Scientist: The target is an OsmC-like protein from Bacillales, possibly just one domain of it.

Target sequence: MAHLKTVWNGSTKGNGTITGDKMDTPIAIPTVSGGSGDGANPTDLLAASAASCYAMTLIALTAARNLPVIGLVMTTEAVNSKDKGLKIIHYPEVSLPESATEEEIKFVERAFNTADMGCHIGNLLKRADAEIKIEGKISLE

Our starting 66-residue minibinder: NNFSPNMSAEEKIAYLEQLIDLLFERAADAEEEGDDERIRRLFRMIHRLRDMIEEIEYEDEEAHHQ

Computed backbone of the complex, before any changes:
Amino acid sequence: MAHLKTVWNGSTKGNGTITGDKMDTPIAIPTVSGGSGDGANPTDLLAASAASCYAMTLIALTAARNLPVIGLVMTTEAVNSKDKGLKIIHYPEVSLPESATEEEIKFVERAFNTADMGCHIGNLLKRADAEIKIEGKISLE
Amino acid sequence: NNFSPNMSAEEKIAYLEQLIDLLFERAADAEEEGDDERIRRLFRMIHRLRDMIEEIEYEDEEAHHQ
Repeated sequence: MAHLKTVWNGSTKGNGTITGDKMDTPIAIPTVSGGSGDGANPTDLLAASAASCYAMTLIALTAARNLPVIGLVMTTEAVNSKDKGLKIIHYPEVSLPESATEEEIKFVERAFNTADMGCHIGNLLKRADAEIKIEGKISLE
Repeated sequence: NNFSPNMSAEEKIAYLEQLIDLLFERAADAEEEGDDERIRRLFRMIHRLRDMIEEIEYEDEEAHHQ
């Protein structure tokens, strides 16, 4: 169960926090909306939720196949507008050893899409008409 | 009935986590076969099991607040 406390100090240019047992995040209204910009905004938090869900789903798939994943580095871009809605792009980069087989590489290539299919938060956002795109990359190290 | 009457909340959660791991293995199998419908079914099951874990955690927390 998630249990969060939100504290806000001041007016529109103020700042706040969201805290819980596993979370401590500064929040603020973005400068383009008249705020301080000195913290995460709601779109940042939605993107973070989607990104963590996607990354964890992808890692679980590779673990189920015992792939020799060295690591995952991912950036996520998100734009939320009234006219076009929420759009998210994940750029996952999975690192495999240079000894990785063709079969292992092909599994990761497919897993980029499979993780999107299995991402619960991503699917919730898609039901709310969000658009999610995956731009996966594999690095041999 | 998926649980023994004597199982603790922790034992129930551990059992469900093992089932989730198995379902991820099956999802990896379905992904190799390109079977999108089976992939979707397997993830629906995974999410249902995660919901059950959350419910057990909530019920266990309530029992400690009597």

Where does it sit?

Colleague: Its two helices lie against a mostly helical site spanning target T57 to R65 and F107 to N123, plus M1 in a loop. All structures and binding effects here are model predictions, with nothing measured.

Scientist: Binder E32 forms a salt bridge with target R65. Does E32F favour or disfavour binding?

Colleague: It is predicted to disfavour it. F32 finds no steady contact, so it probably sacrifices the charge pair for nothing. The starting design remains the incumbent, our best so far.

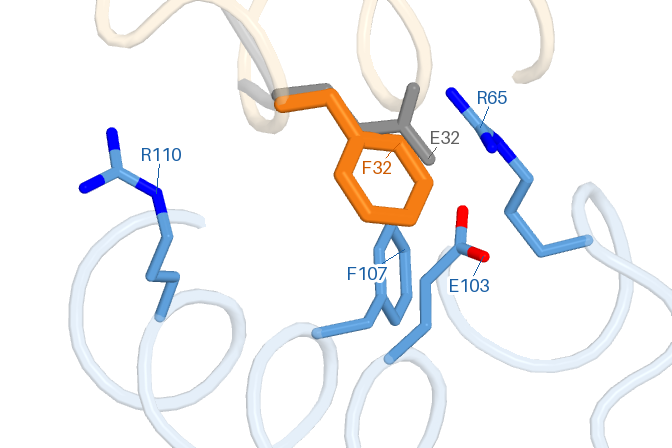
E32F near target R65, F107 and R110, with the old side chain gray, the new one orange and target residues blue. Dashes in these pictures mark polar contacts in a single prediction; only those that persist from model to model count as bonds in the text.

Scientist: Binder A27 only grazes target L61. Is A27V an upgrade?

Colleague: Yes, a predicted upgrade, and the new incumbent. V27 packs against L61, plausibly filling space that alanine leaves empty. Binder E31 gains a hydrogen bond to target T114, while binder F43 shifts from L61 to T114, which binder I39 releases.

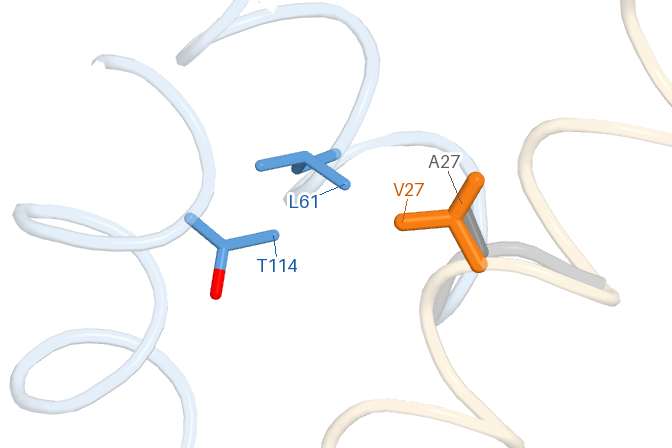
A27V with target L61 and T114.

Scientist: Binder E25 rests against target A64. Does the E25R mutant bind better?

Colleague: No, about the same in the model, so E25 stays. Arginine also rests on A64, suggesting that charge matters little to this contact.

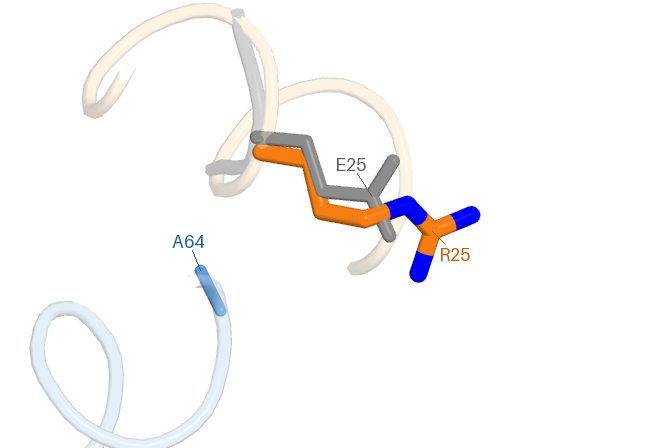
E25R with target A64.

Scientist: What does E32D do to binding, given binder E32's salt bridge to target R65?

Colleague: It is predicted to favour binding, and joins the incumbent. D32 keeps the bridge. Binder E31 replaces D29 as another partner of R65, and binder A28's backbone hydrogen-bonds to that arginine, although A28 leaves target F107 and E25 loosens from target A64. The shorter acid may let the helix settle better around R65.

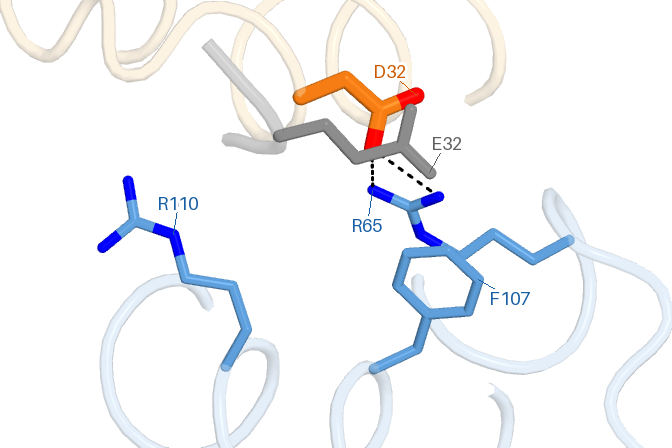
E32D with target R65, F107 and R110.

Scientist: Binder D32 pairs with target R65, I39 packs against target M117, and Y58 against target M1. Is D32Q+I39Y+Y58L an upgrade?

Colleague: No, a large predicted downgrade, and we discard it. The model cannot place this mutant reliably. Losing the charge or enlarging position 39 could be responsible, but the effects can't be separated.

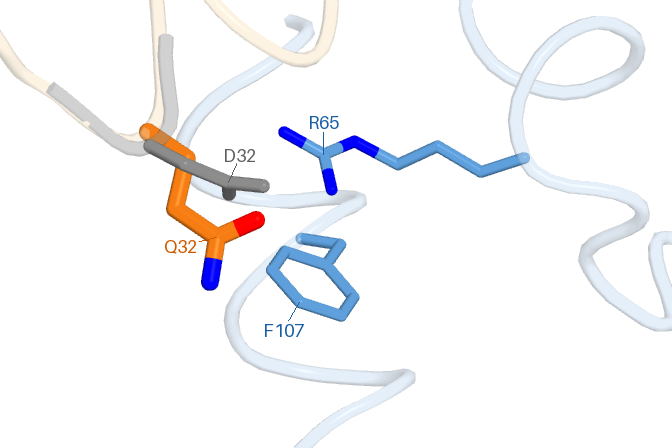
D32Q laid onto the earlier design's pose, with target R65 and F107.

Scientist: Binder F24 contacts target A60 and L61, V27 also meets L61, and I39 meets target M117. Is binding better with F24L+V27A+I39V?

Colleague: No, it is predicted to be far worse, so the incumbent stands. No dependable arrangement emerges. Each substitution shrinks a hydrophobic side chain, which together may leave too little packing.

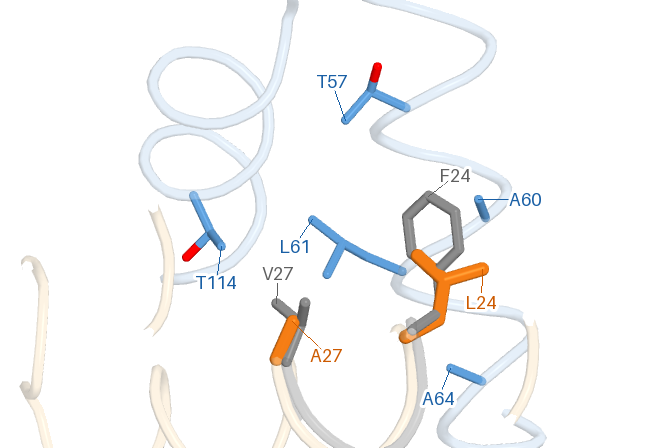
F24L and V27A with target T57, A60, L61, A64 and T114.

Scientist: Binder E25 brushes target A64, I39 lies against target M117, and F43 against target T57 and G118. Does E25K+I39K+F43Y favour binding?

Colleague: The model says it strongly disfavours binding, and we drop it. Its placement is again uncertain. A charge and a hydroxyl may suit this largely nonpolar patch poorly. All the mutants with uncertain placement alter I39, though never alone.

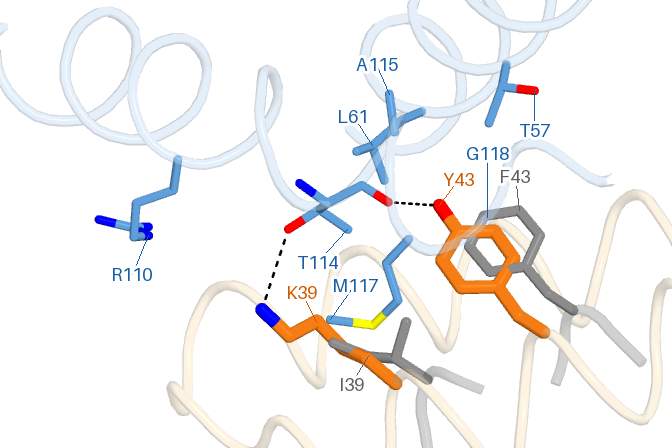
F43Y and I39K with target T57, L61, T114, M117 and G118.

Scientist: Binder V27 meets target L61, and E54 grazes target M1. Binder H47 hydrogen-bonds to target G118's backbone and packs against H120. Is V27M+H47Q+E54W an upgrade?

Colleague: No, a large computed downgrade, so none is kept. M27 still meets L61 and W54 only grazes M1. Q47 keeps H120 but loses the hydrogen bond, while binder E31 loses target R65 and R110. Those losses may explain it, without singling out any substitution.

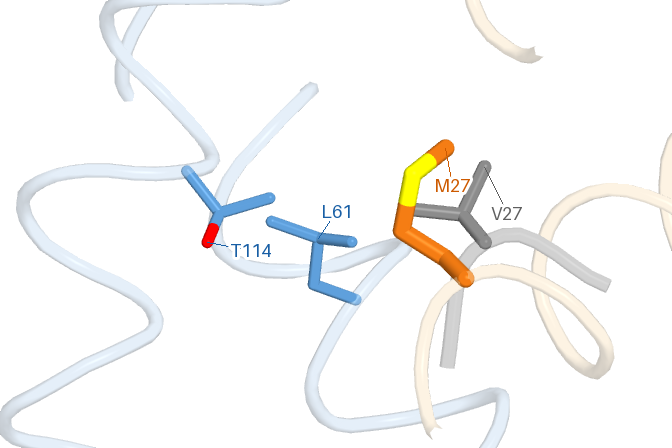
V27M with target L61 and T114.

Scientist: Binder F24 lies against target A60 and L61. Does the F24Y mutant bind better?

Colleague: No, about the same by prediction, so F24 stays. Tyrosine makes the same contacts, and its hydroxyl apparently adds nothing.

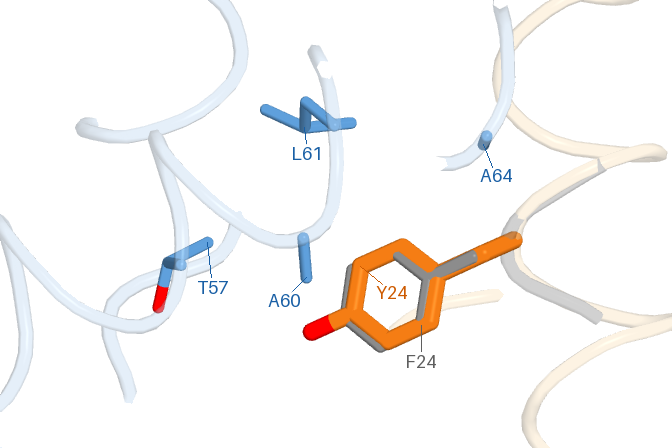
F24Y with target T57, A60, L61 and A64.

Scientist: Binder E31 pairs with target R65, packs against R110 and T114, and hydrogen-bonds to T114. Binder E25 brushes target A64, and binder E61 has no steady partner. How does E25R+E31N+E61Y affect binding?

Colleague: It favours predicted binding, and all three enter the incumbent. N31 gives up the salt bridge but hydrogen-bonds to the backbone of target F107 and A111, to T114, and through its own backbone to R110. It also packs against F107, R110 and T114. Binder Y61 reaches target M1, while R25 still only brushes A64.

Binder A28 and D32 now contact F107, and A28 meets A64, though binder F24 leaves target L61. The compact amide may fit closely against the target helix, but the gain belongs to the combination.

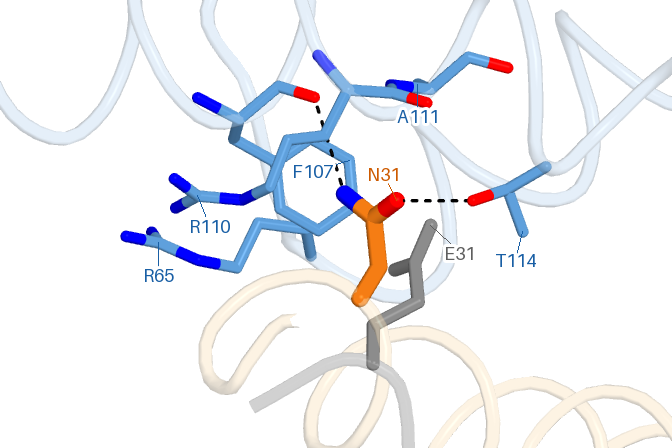
E31N with target R65, F107, R110, A111 and T114.

Scientist: Binder F24 now packs only against target A60. Is F24Y an upgrade here?

Colleague: No, a sideways move in the model, and F24 remains. Y24 reaches target L61 as well, yet either ring seems to serve.

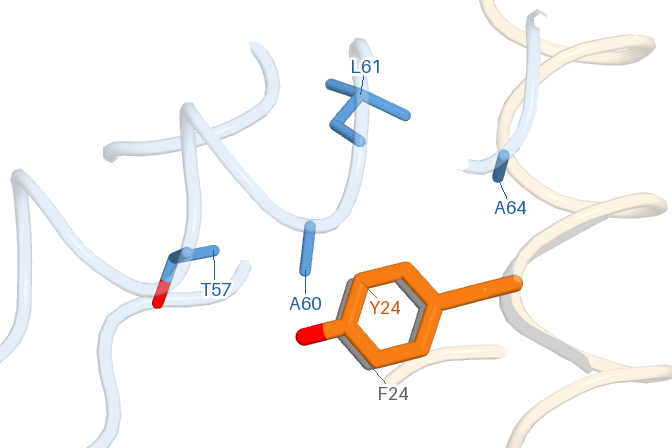
F24Y with target T57, A60, L61 and A64.

Scientist: Binder E54 has no steady contact at this point. Is binding better with E54D?

Colleague: No, it is expected to be similar, so we keep E54. D54 just brushes target M1, and binder D32's backbone loses its hydrogen bond to target R110. Position 54 looks peripheral.

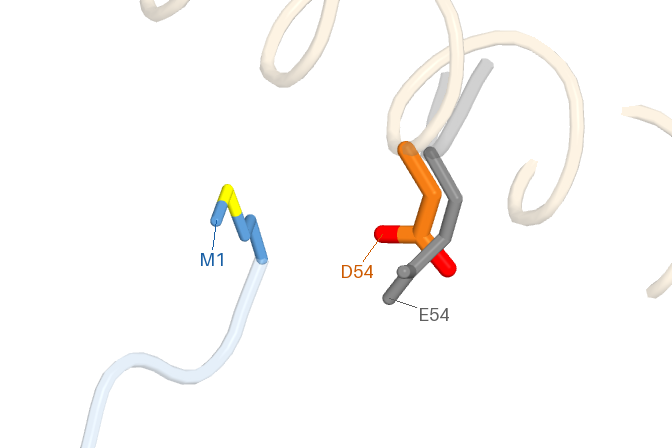
E54D with target M1.

Scientist: Binder E55 also lacks a steady partner. Does E55Q favour or disfavour binding?

Colleague: Neither, by prediction, and E55 stays. Glutamine finds no partner either, so this charge probably matters little to the interface.

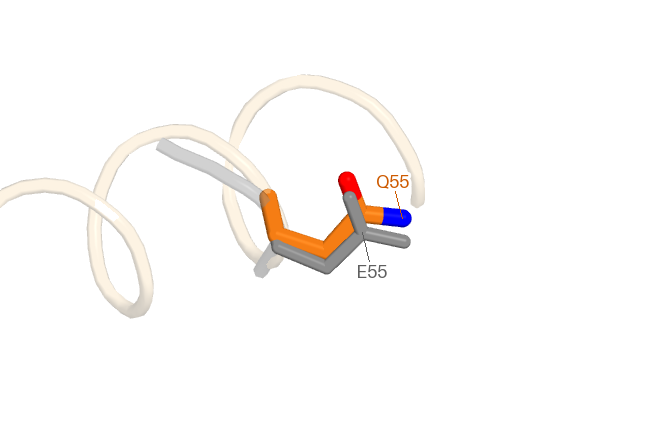
E55Q, with no target residue close enough to draw.

Scientist: Binder N31 packs and hydrogen-bonds along the target helix from F107 to T114. Is N31F an upgrade?

Colleague: No, a large predicted downgrade, so N31 stays. The ring packs against F107, R110 and T114, but the hydrogen bonds vanish. Binder D32 loses F107 and R110, and A28 loses target A64, while F24 regains target L61. A bulky, rigid ring may fit this spot poorly.

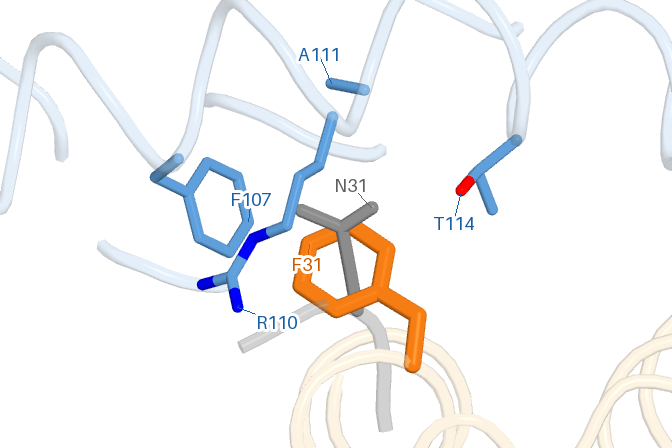
N31F with target F107, R110, A111 and T114.

Scientist: Binder Y15 makes no steady target contact. Does the Y15I mutant bind better?

Colleague: No, about the same as modelled, and Y15 is retained. Isoleucine also has no partner. Binder D32's backbone bond to target R110 disappears, apparently at little cost.

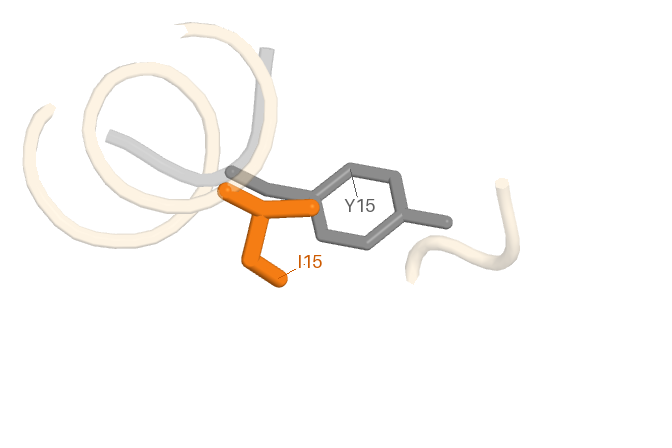
Y15I, with no target residue near enough to show.

Scientist: Binder R48 has no lasting contact either. What does R48A do to binding?

Colleague: It neither favours nor disfavours predicted binding, so R48 stays. Alanine is likewise out of contact, suggesting that the interface doesn't need this side chain.

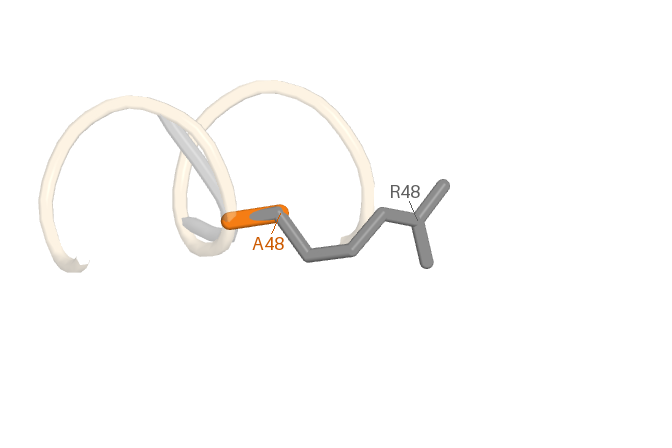
R48A, with no target residue within drawing range.

Scientist: Back to binder N31, with its packing and hydrogen bonds from target F107 to T114. Is N31M an upgrade?

Colleague: No, a computed sideways move, and we keep N31. Methionine loses the hydrogen bonds and shifts neighbouring contacts just as phenylalanine does, but packs against A111 as well as F107, R110 and T114. So those bonds seem replaceable by a flexible chain that follows the surface, and phenylalanine's problem is probably shape.

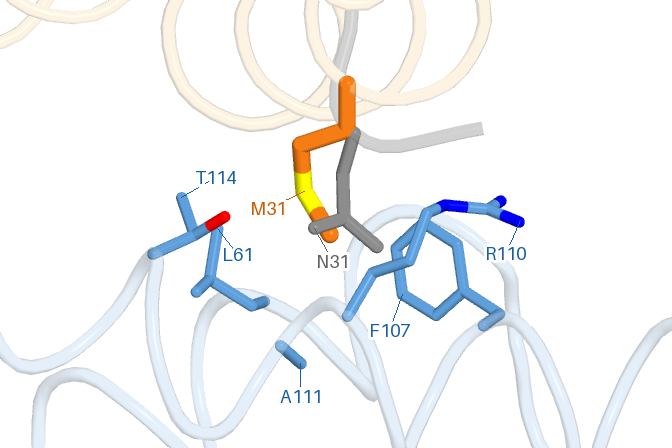
N31M with target L61, F107, R110, A111 and T114.

Scientist: Binder V27 packs against target L61. Is binding better with V27T?

Colleague: No, about the same in the prediction, so V27 stays. Threonine keeps that contact, and binder F24 regains L61. The small branched shape may matter more than being strictly nonpolar.

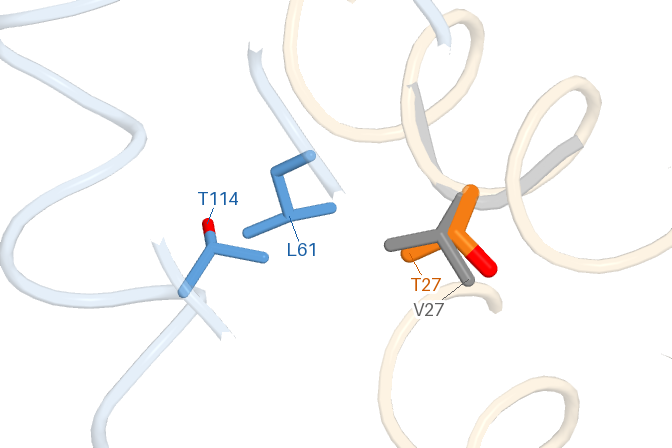
V27T with target L61 and T114.

Scientist: Which design is best overall?

Colleague: The incumbent carrying E25R+A27V+E31N+E32D+E61Y. It is predicted to bind far better than the starting design, with a confidently modelled interface.

Its sequence: NNFSPNMSAEEKIAYLEQLIDLLFRRVADANDEGDDERIRRLFRMIHRLRDMIEEIEYEDYEAHHQ

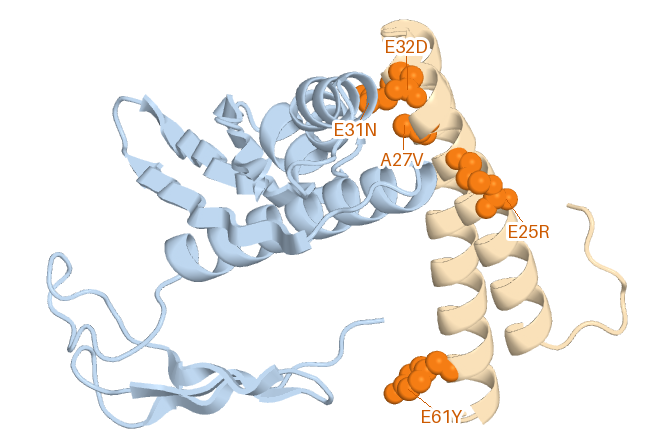
The final complex, with the target pale blue, the binder pale orange and side chains that differ from the start as orange spheres.

Scientist: What does this target want from a binder?

Colleague: On the binder's first helix, the predictions favour a small branched residue at 27 against target L61, and an acid at 32, preferably aspartate, facing target R65. Position 31 takes asparagine or methionine along target F107 to T114. Either phenylalanine or tyrosine serves at 24, over target A60.

On the second helix, the best design sets D36, I39 and R40 against target M117, F43 against target T57, T114 and G118, H47 at the G118 backbone, and Y58 and Y61 against target M1. None of these is changed alone, so their individual importance is uncertain.

The predictions argue against phenylalanine at binder 31 or 32 and, more tentatively, against shrinking the hydrophobic contacts together, adding polarity at 39 and 43, or losing H47's hydrogen bond. The single substitutions at binder 15, 25, 48, 54 and 55 make little predicted difference.